Substitutions in a nanobody against a PqqD family chaperone

The target is a PqqD family peptide modification chaperone from Actinomycetaceae, possibly a single domain of the full protein. The binder is a nanobody of 125 residues. None of these binders has been made or assayed, so every structure and every effect on binding is a computed prediction.

Target sequence: MYKLAEEVSWNNVEDGAIVLVERSGEYMHLDKATCDFIDHLTNGQTVEQCIRRVAKIYPDENVTQIRMDYSTILQSLLDQRILEVV

Starting nanobody: QVQLVESGGGSVQAGGSLRLSCAASGRTSSIKYMAWFRQAPGKERENVAVIRRRSGSTYYAESVKGRFTISRDNAKNTVYLQMNSLKPEDTAVYYCAASSSPFGIFNLEETYNYWGQGTQVTVSS

Residues are numbered sequentially along each chain, not by an antibody scheme. The site on the target includes a strand from Y27 to D31, the helical residues A33, T34 and F37 just after it, and a helical stretch from Q65 to Q80. D15, Y58 and E61 lie in nearby loops.

The starting nanobody binds mainly through CDR3 in the model. Its residues G104, F106 and N107 hydrogen-bond along the target's strand. Binder F103 rests against target A33, D69, Y70 and I73, binder I105 against M28, L30 and S76, and binder L108 against M28 and Q80. From CDR2, S57 and Y59 reach the target's D15 and H29, respectively. Each design is made from the running best and compared with it, and all substitutions are in the nanobody.

1. R52K/P102R has a positive predicted effect. In CDR2, R52 has no stable contact, whereas K52 forms a salt bridge with target D15. In CDR3, P102 only grazes target D31 and D69, whereas R102 pairs with E61. Binder Y33 also gains contact with D31. Both new side chains meet acidic partners, a plausible source of the gain, but this design cannot divide the credit between them. Both are carried forward.

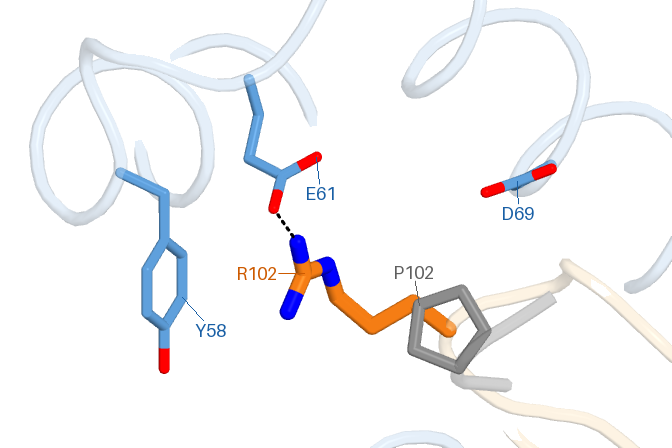
P102R near target Y58, E61 and D69, with the old side chain gray, the new one orange and target residues blue, as in all the close-ups. The close-ups each come from a single predicted structure, whose polar contacts are dashed; some don't hold up in repeat predictions, and the text doesn't count them.

2. For I105N, in CDR3, the predicted effect is strongly negative. In the running best, I105 sits against target M28, L30, I73, S76 and L77, a largely hydrophobic patch between strand and helix. With asparagine, the complex can no longer be modelled with confidence. A polar amide probably gives up its water here without finding partners to compensate. I105 stays.

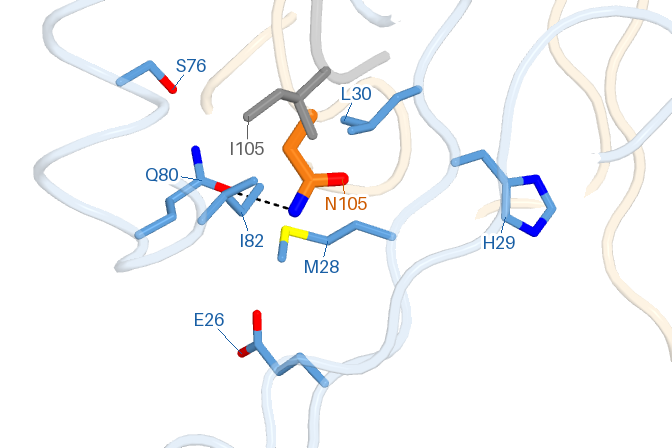
I105N with target M28, L30, S76 and Q80.

3. E110R, also in CDR3, gives a large positive predicted effect. E110 just brushes target S76 and Q80, while R110 forms a salt bridge with D79. Binder R102 also settles against D69, and a few packing contacts elsewhere are lost. Reversing the charge both removes a likely repulsion from D79 and adds an attraction, and this comparison cannot say which matters more. The design becomes the running best.

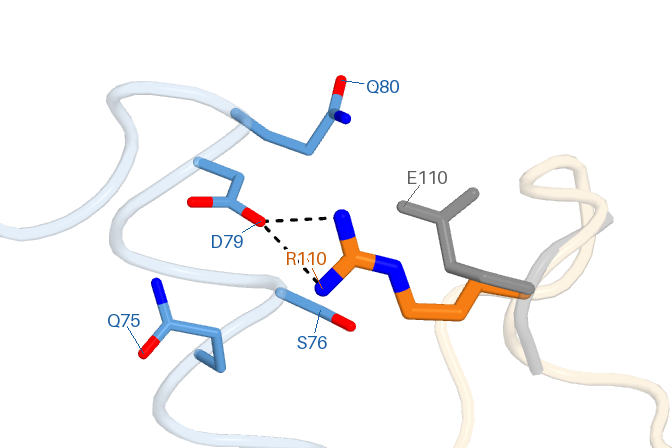
E110R beside target Q75, S76, D79 and Q80.

4. The predicted effect of Y59L/I105E is strongly negative. Y59 had hydrogen-bonded to target D15 and lain against D15 and H29, and I105 had covered M28, L30 and I73. No reliable binding arrangement emerges for the new design. A carboxylate in the hydrophobic patch is the likely culprit, given the result with asparagine, although losing the tyrosine may contribute. Neither substitution is kept.

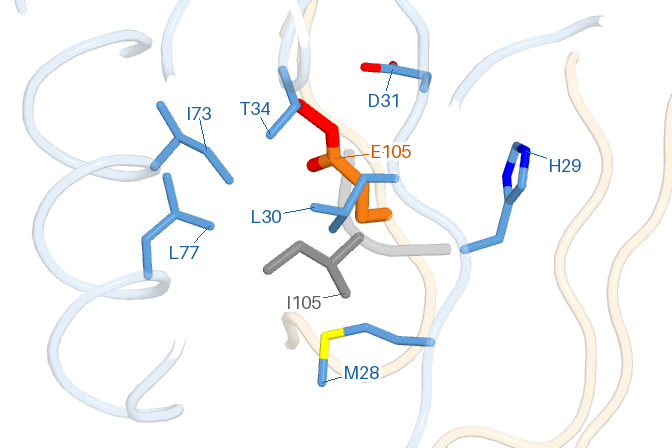
I105E among target M28, L30, I73 and L77.

5. S100T is predicted to be neutral. This CDR3 serine makes only glancing contact with target D69, and threonine reaches Q65 and D69 just as lightly. At the edge of the interface, an extra methyl group seems to have little to gain or disturb. The running best keeps S100.

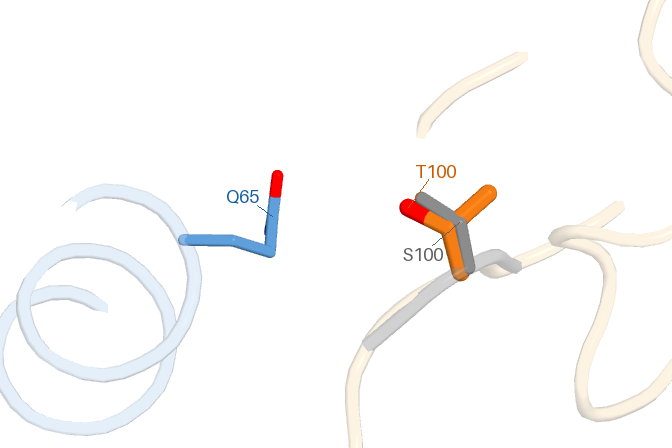
S100T near target Q65.

6. With G104K/F106Y, predicted binding is essentially unchanged. K104 preserves the glycine's backbone hydrogen bonds to target D31 and T34 and adds packing against D31. Y106 keeps the backbone bond to H29 and the ring contacts with H29 and D31, and its hydroxyl reaches D15. Binder F103 also picks up target F37. The strand pairing uses main-chain atoms, which may explain the tolerance, though opposing effects could also cancel. The pair is not carried forward.

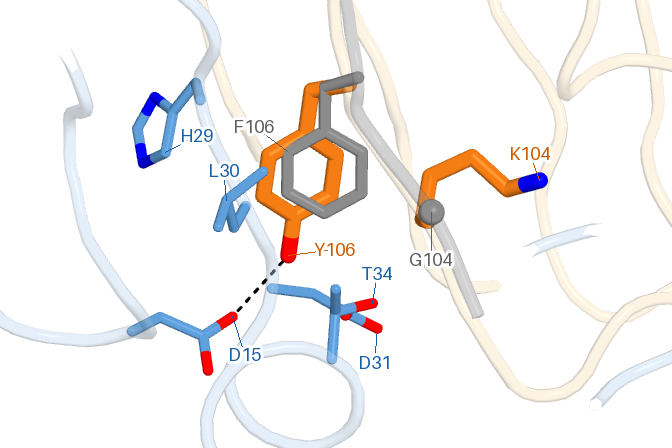
G104K/F106Y with target D15, H29, D31 and T34.

7. G104H has a negative predicted effect. Like lysine, histidine retains the backbone bonds to target D31 and T34 and leans on D31, while binder F103 again reaches F37. These contacts do not explain the loss. A stiff ring may be harder to accommodate here than a flexible lysine, but that is conjecture. Glycine is retained.

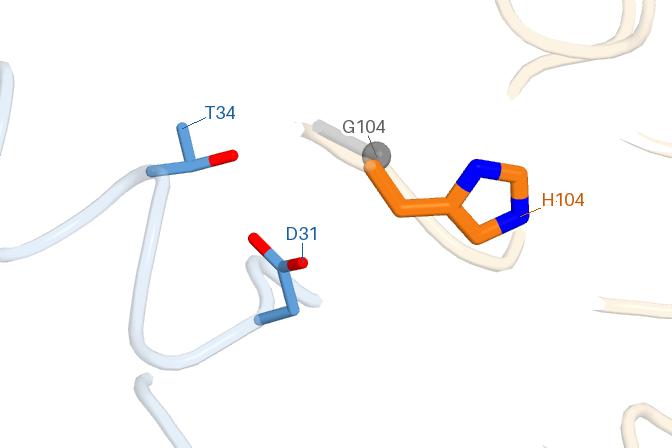
G104H next to target D31 and T34.

8. For L108Q the predicted effect is negative, and large. L108 lies against target Q80, and glutamine keeps that contact while adding a hydrogen bond to it. Elsewhere, binder R102 loses its backbone bond to D69 and binder Y33 regains packing on D31. An exposed hydrogen bond competes with water and may be worth less than leucine's nonpolar surface, although the contacts hardly account for so large a drop. L108 stays.

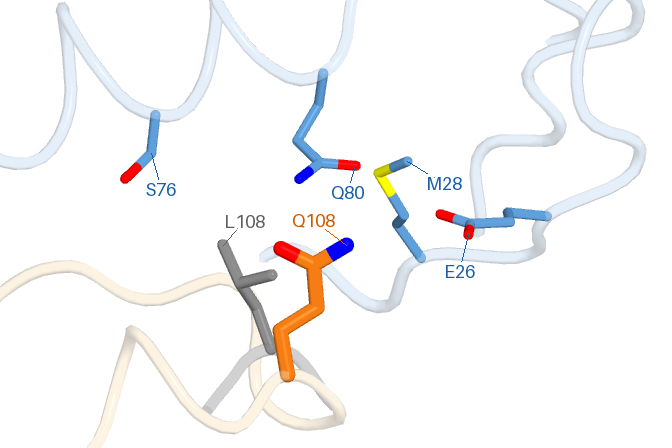
L108Q near target M28, S76 and Q80.

9. I105W produces a negative predicted effect. Tryptophan keeps the isoleucine's contacts with target M28, L30 and I73 and extends to S76, L77, Q80 and I82. Binder K52 gains a salt bridge with D31 and F103 reaches F37, but L108 loses its hold on Q80. The bulky indole probably crowds its neighbor, so touching more of the target need not mean fitting it better. The running best is unchanged.

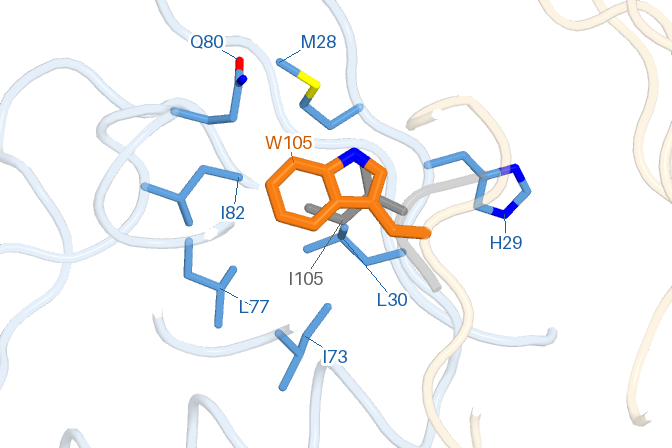
I105W among target M28, L30, I73, L77, Q80 and I82.

10. The predicted effect of T111L, in CDR3, is positive. T111 has no lasting contact with the target, and leucine lightly touches T72, I73 and S76 on the helix. Binder K52 now packs against D31 and forms a salt bridge with it, and F103 reaches F37. Leucine may shield the rim of the hydrophobic patch or steady the loop, since its direct contacts seem too light to explain the gain alone. This is the new running best.

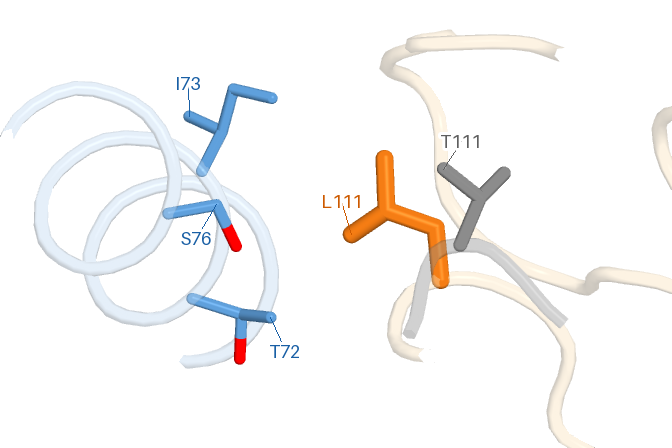
T111L beside target T72, I73 and S76.

11. F106Y, this time alone, is neutral in the prediction. Tyrosine reproduces the backbone bond to target H29 and the packing on H29 and D31, while binder K52 loses its packing on D31. The hydroxyl finds no partner in this model. Either ring appears to serve, and F106 is kept.

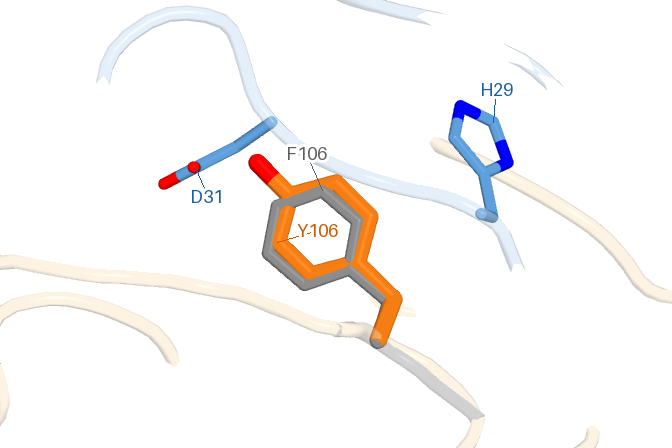
F106Y against target H29 and D31.

12. Together, I105L/R110E have a negative predicted effect. Leucine touches the same target residues as isoleucine: M28, L30 and I73. Glutamate, however, gives up the arginine's salt bridge with D79 and its packing on Q75, and makes no stable contact of its own. Design 3 points to the restored negative charge as the main cause, but the cost of leucine is not isolated. Both substitutions are dropped.

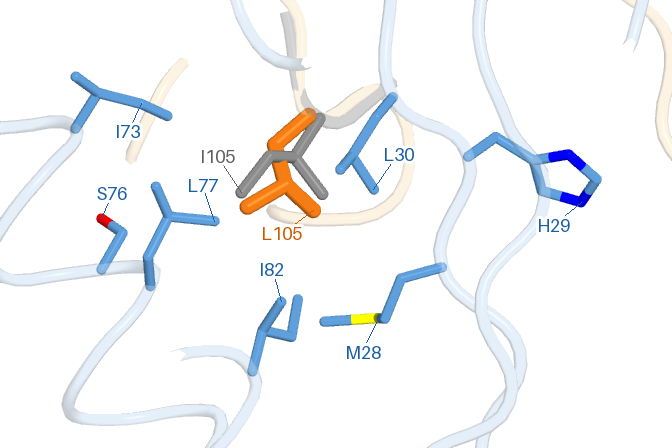
I105L among target M28, L30, I73 and L77.

13. S57R has no appreciable predicted effect. The CDR2 serine now only skims target D15, whereas arginine lies against E14 and D15 and forms salt bridges with both. Binder K52 loses its packing on D31. Exposed ion pairs may only repay the cost of shedding water and immobilizing a long side chain. S57 remains.

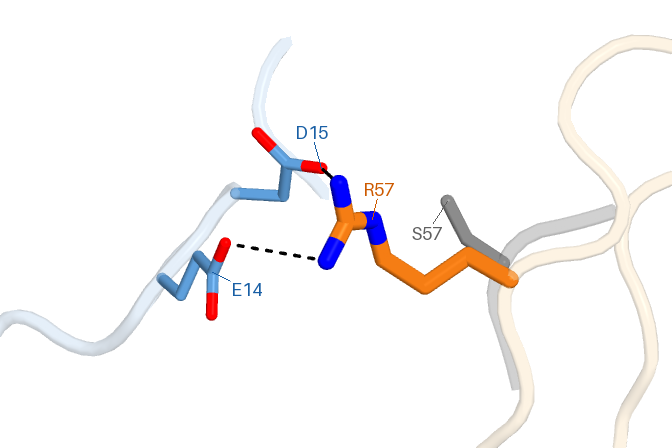
S57R near target E14 and D15.

14. For R102N, the predicted effect is negative. R102 forms a salt bridge with target E61, lies against D69 and bonds to it through the backbone. Asparagine keeps the backbone bond and adds a side-chain hydrogen bond to D69, but loses the salt bridge and the packing. A short, neutral amide appears to be a poor replacement for a long cation between these acids, even though binder I105 gains contact with L77. R102 is retained.

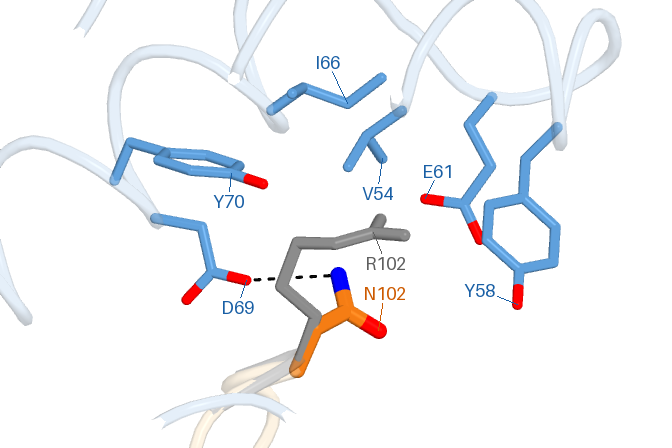
R102N with target Y58, E61, D69 and Y70.

15. F103K has a strongly negative predicted effect. The phenylalanine fills a pocket lined by target A33, F37, D69, Y70 and I73. Lysine reaches all of these except F37 and forms a salt bridge with D69. Meanwhile, binder R102 loses its backbone bond to D69, and K52 shifts from D31 to D15. The ion pair apparently cannot compensate for replacing a well-fitted ring with a charge in a mostly nonpolar pocket. F103 stays.

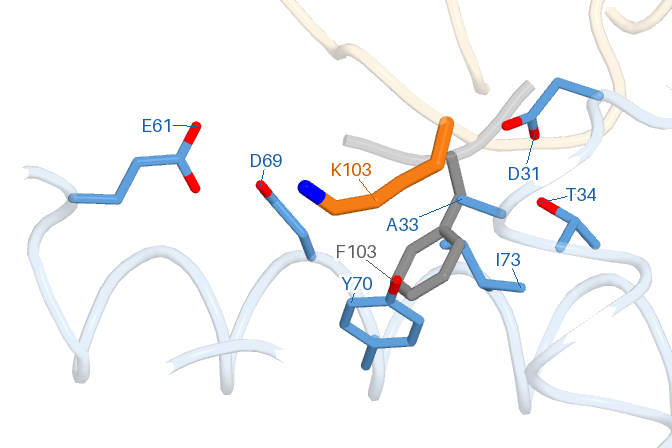
F103K among target A33, D69, Y70 and I73.

16. R110T leaves predicted binding about where it was. Threonine makes no persistent contact, so the salt bridge with target D79 and the packing on Q75 both disappear at no evident cost. This sharpens the lesson of design 3: the gain there probably came more from removing glutamate than from adding arginine. The running best keeps R110.

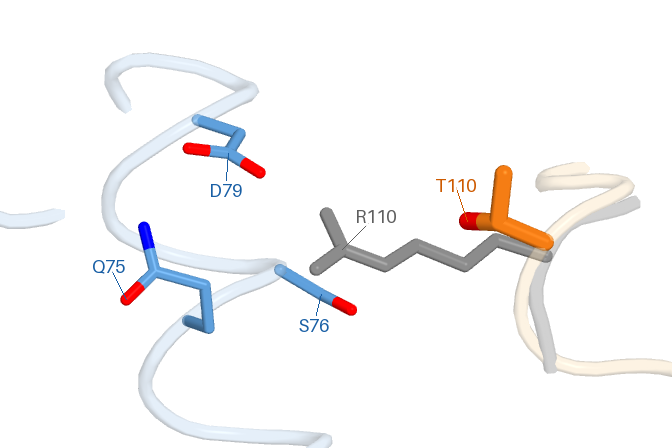
R110T beside target Q75, S76 and D79.

17. With F103W, the predicted effect is strongly negative. Tryptophan still touches target A33, D69 and Y70, but trades F37 and I73 for V54, Y58 and I66. As with lysine, binder R102 loses its backbone bond to D69 and K52 moves from D31 to D15. The larger ring seems to sit differently and unsettle the loop, suggesting that the pocket selects for shape as well as hydrophobicity. The substitution is discarded.

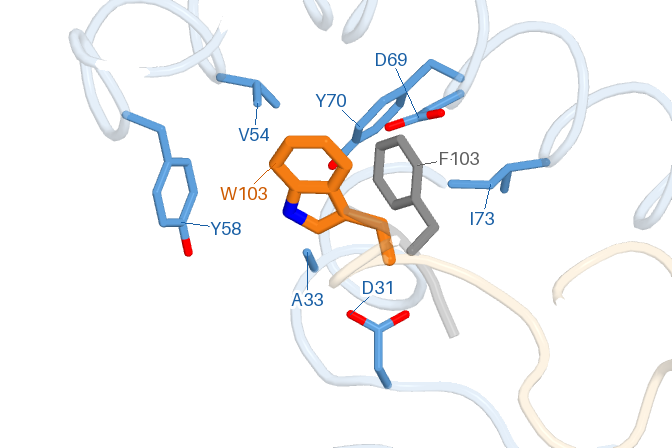
F103W among target A33, V54, Y58, D69, Y70 and I73.

18. R102L gives a negative predicted effect. Leucine retains only the backbone bond to target D69, losing the packing there and the salt bridge with E61. Binder I105 gains L77, while F103 loses F37. Since a polar and a nonpolar replacement both fall short, arginine's charge and reach probably matter here. R102 is again kept.

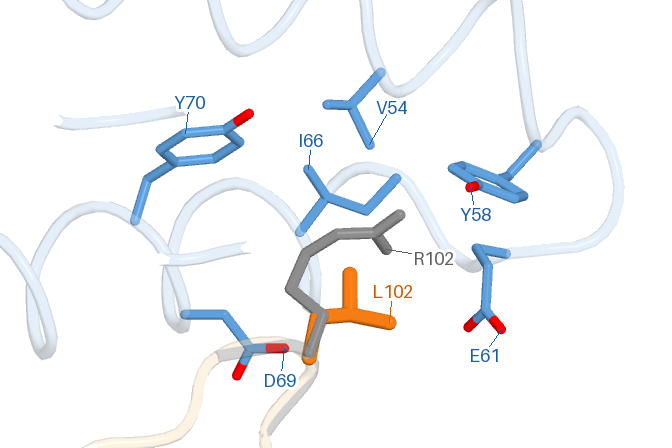
R102L with target Y58, E61, D69 and Y70.

19. The predicted effect of R102V/I105R is large and negative. The pair removes the arginine that engages target E61 and D69 and the isoleucine that covers M28, L30 and I73, and the model yields no dependable complex. Other substitutions at each position were unfavorable on their own, so both may contribute, with a charge in the hydrophobic patch likely the heavier burden. Neither is carried forward.

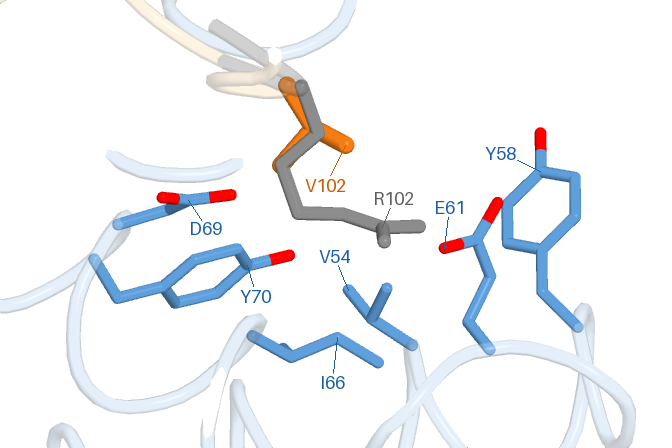
R102V near target Y58, E61, D69 and Y70.

The best design overall is design 10, which carries R52K/P102R/E110R/T111L. Its interface is modelled with confidence, and its predicted binding is much better than that of the starting nanobody.

Final nanobody: QVQLVESGGGSVQAGGSLRLSCAASGRTSSIKYMAWFRQAPGKERENVAVIKRRSGSTYYAESVKGRFTISRDNAKNTVYLQMNSLKPEDTAVYYCAASSSRFGIFNLERLYNYWGQGTQVTVSS

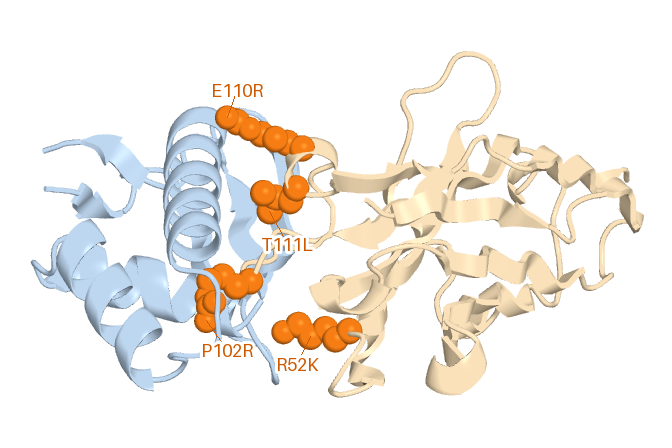
The whole final complex, with the target pale blue, the binder pale orange and the side chains that differ from the start as orange spheres.

Against this target, the predictions favor a CDR3 that pairs with the strand from Y27 to D31 through binder positions 104, 106 and 107, and anchors itself with hydrophobic side chains of suitable size. Phenylalanine is preferred at 103, in the pocket of target A33, F37, Y70 and I73, and isoleucine at 105, over M28, L30 and I73. Leucine is favored at 108, against Q80, and at 111, beside the helix. Glycine suits 104, and either phenylalanine or tyrosine suits 106.

Around this core the target is acidic. The predictions favor arginine at binder position 102, facing E61 and D69, while at 110, near D79, arginine and threonine do about equally well. Binder K52 pairs with D31, though its own contribution is never isolated, and added salt bridges from position 57 bring no predicted benefit. The choices to avoid are polar or charged side chains at 103 and 105, tryptophan at either, histidine at 104, glutamine at 108 and a negative charge at 110.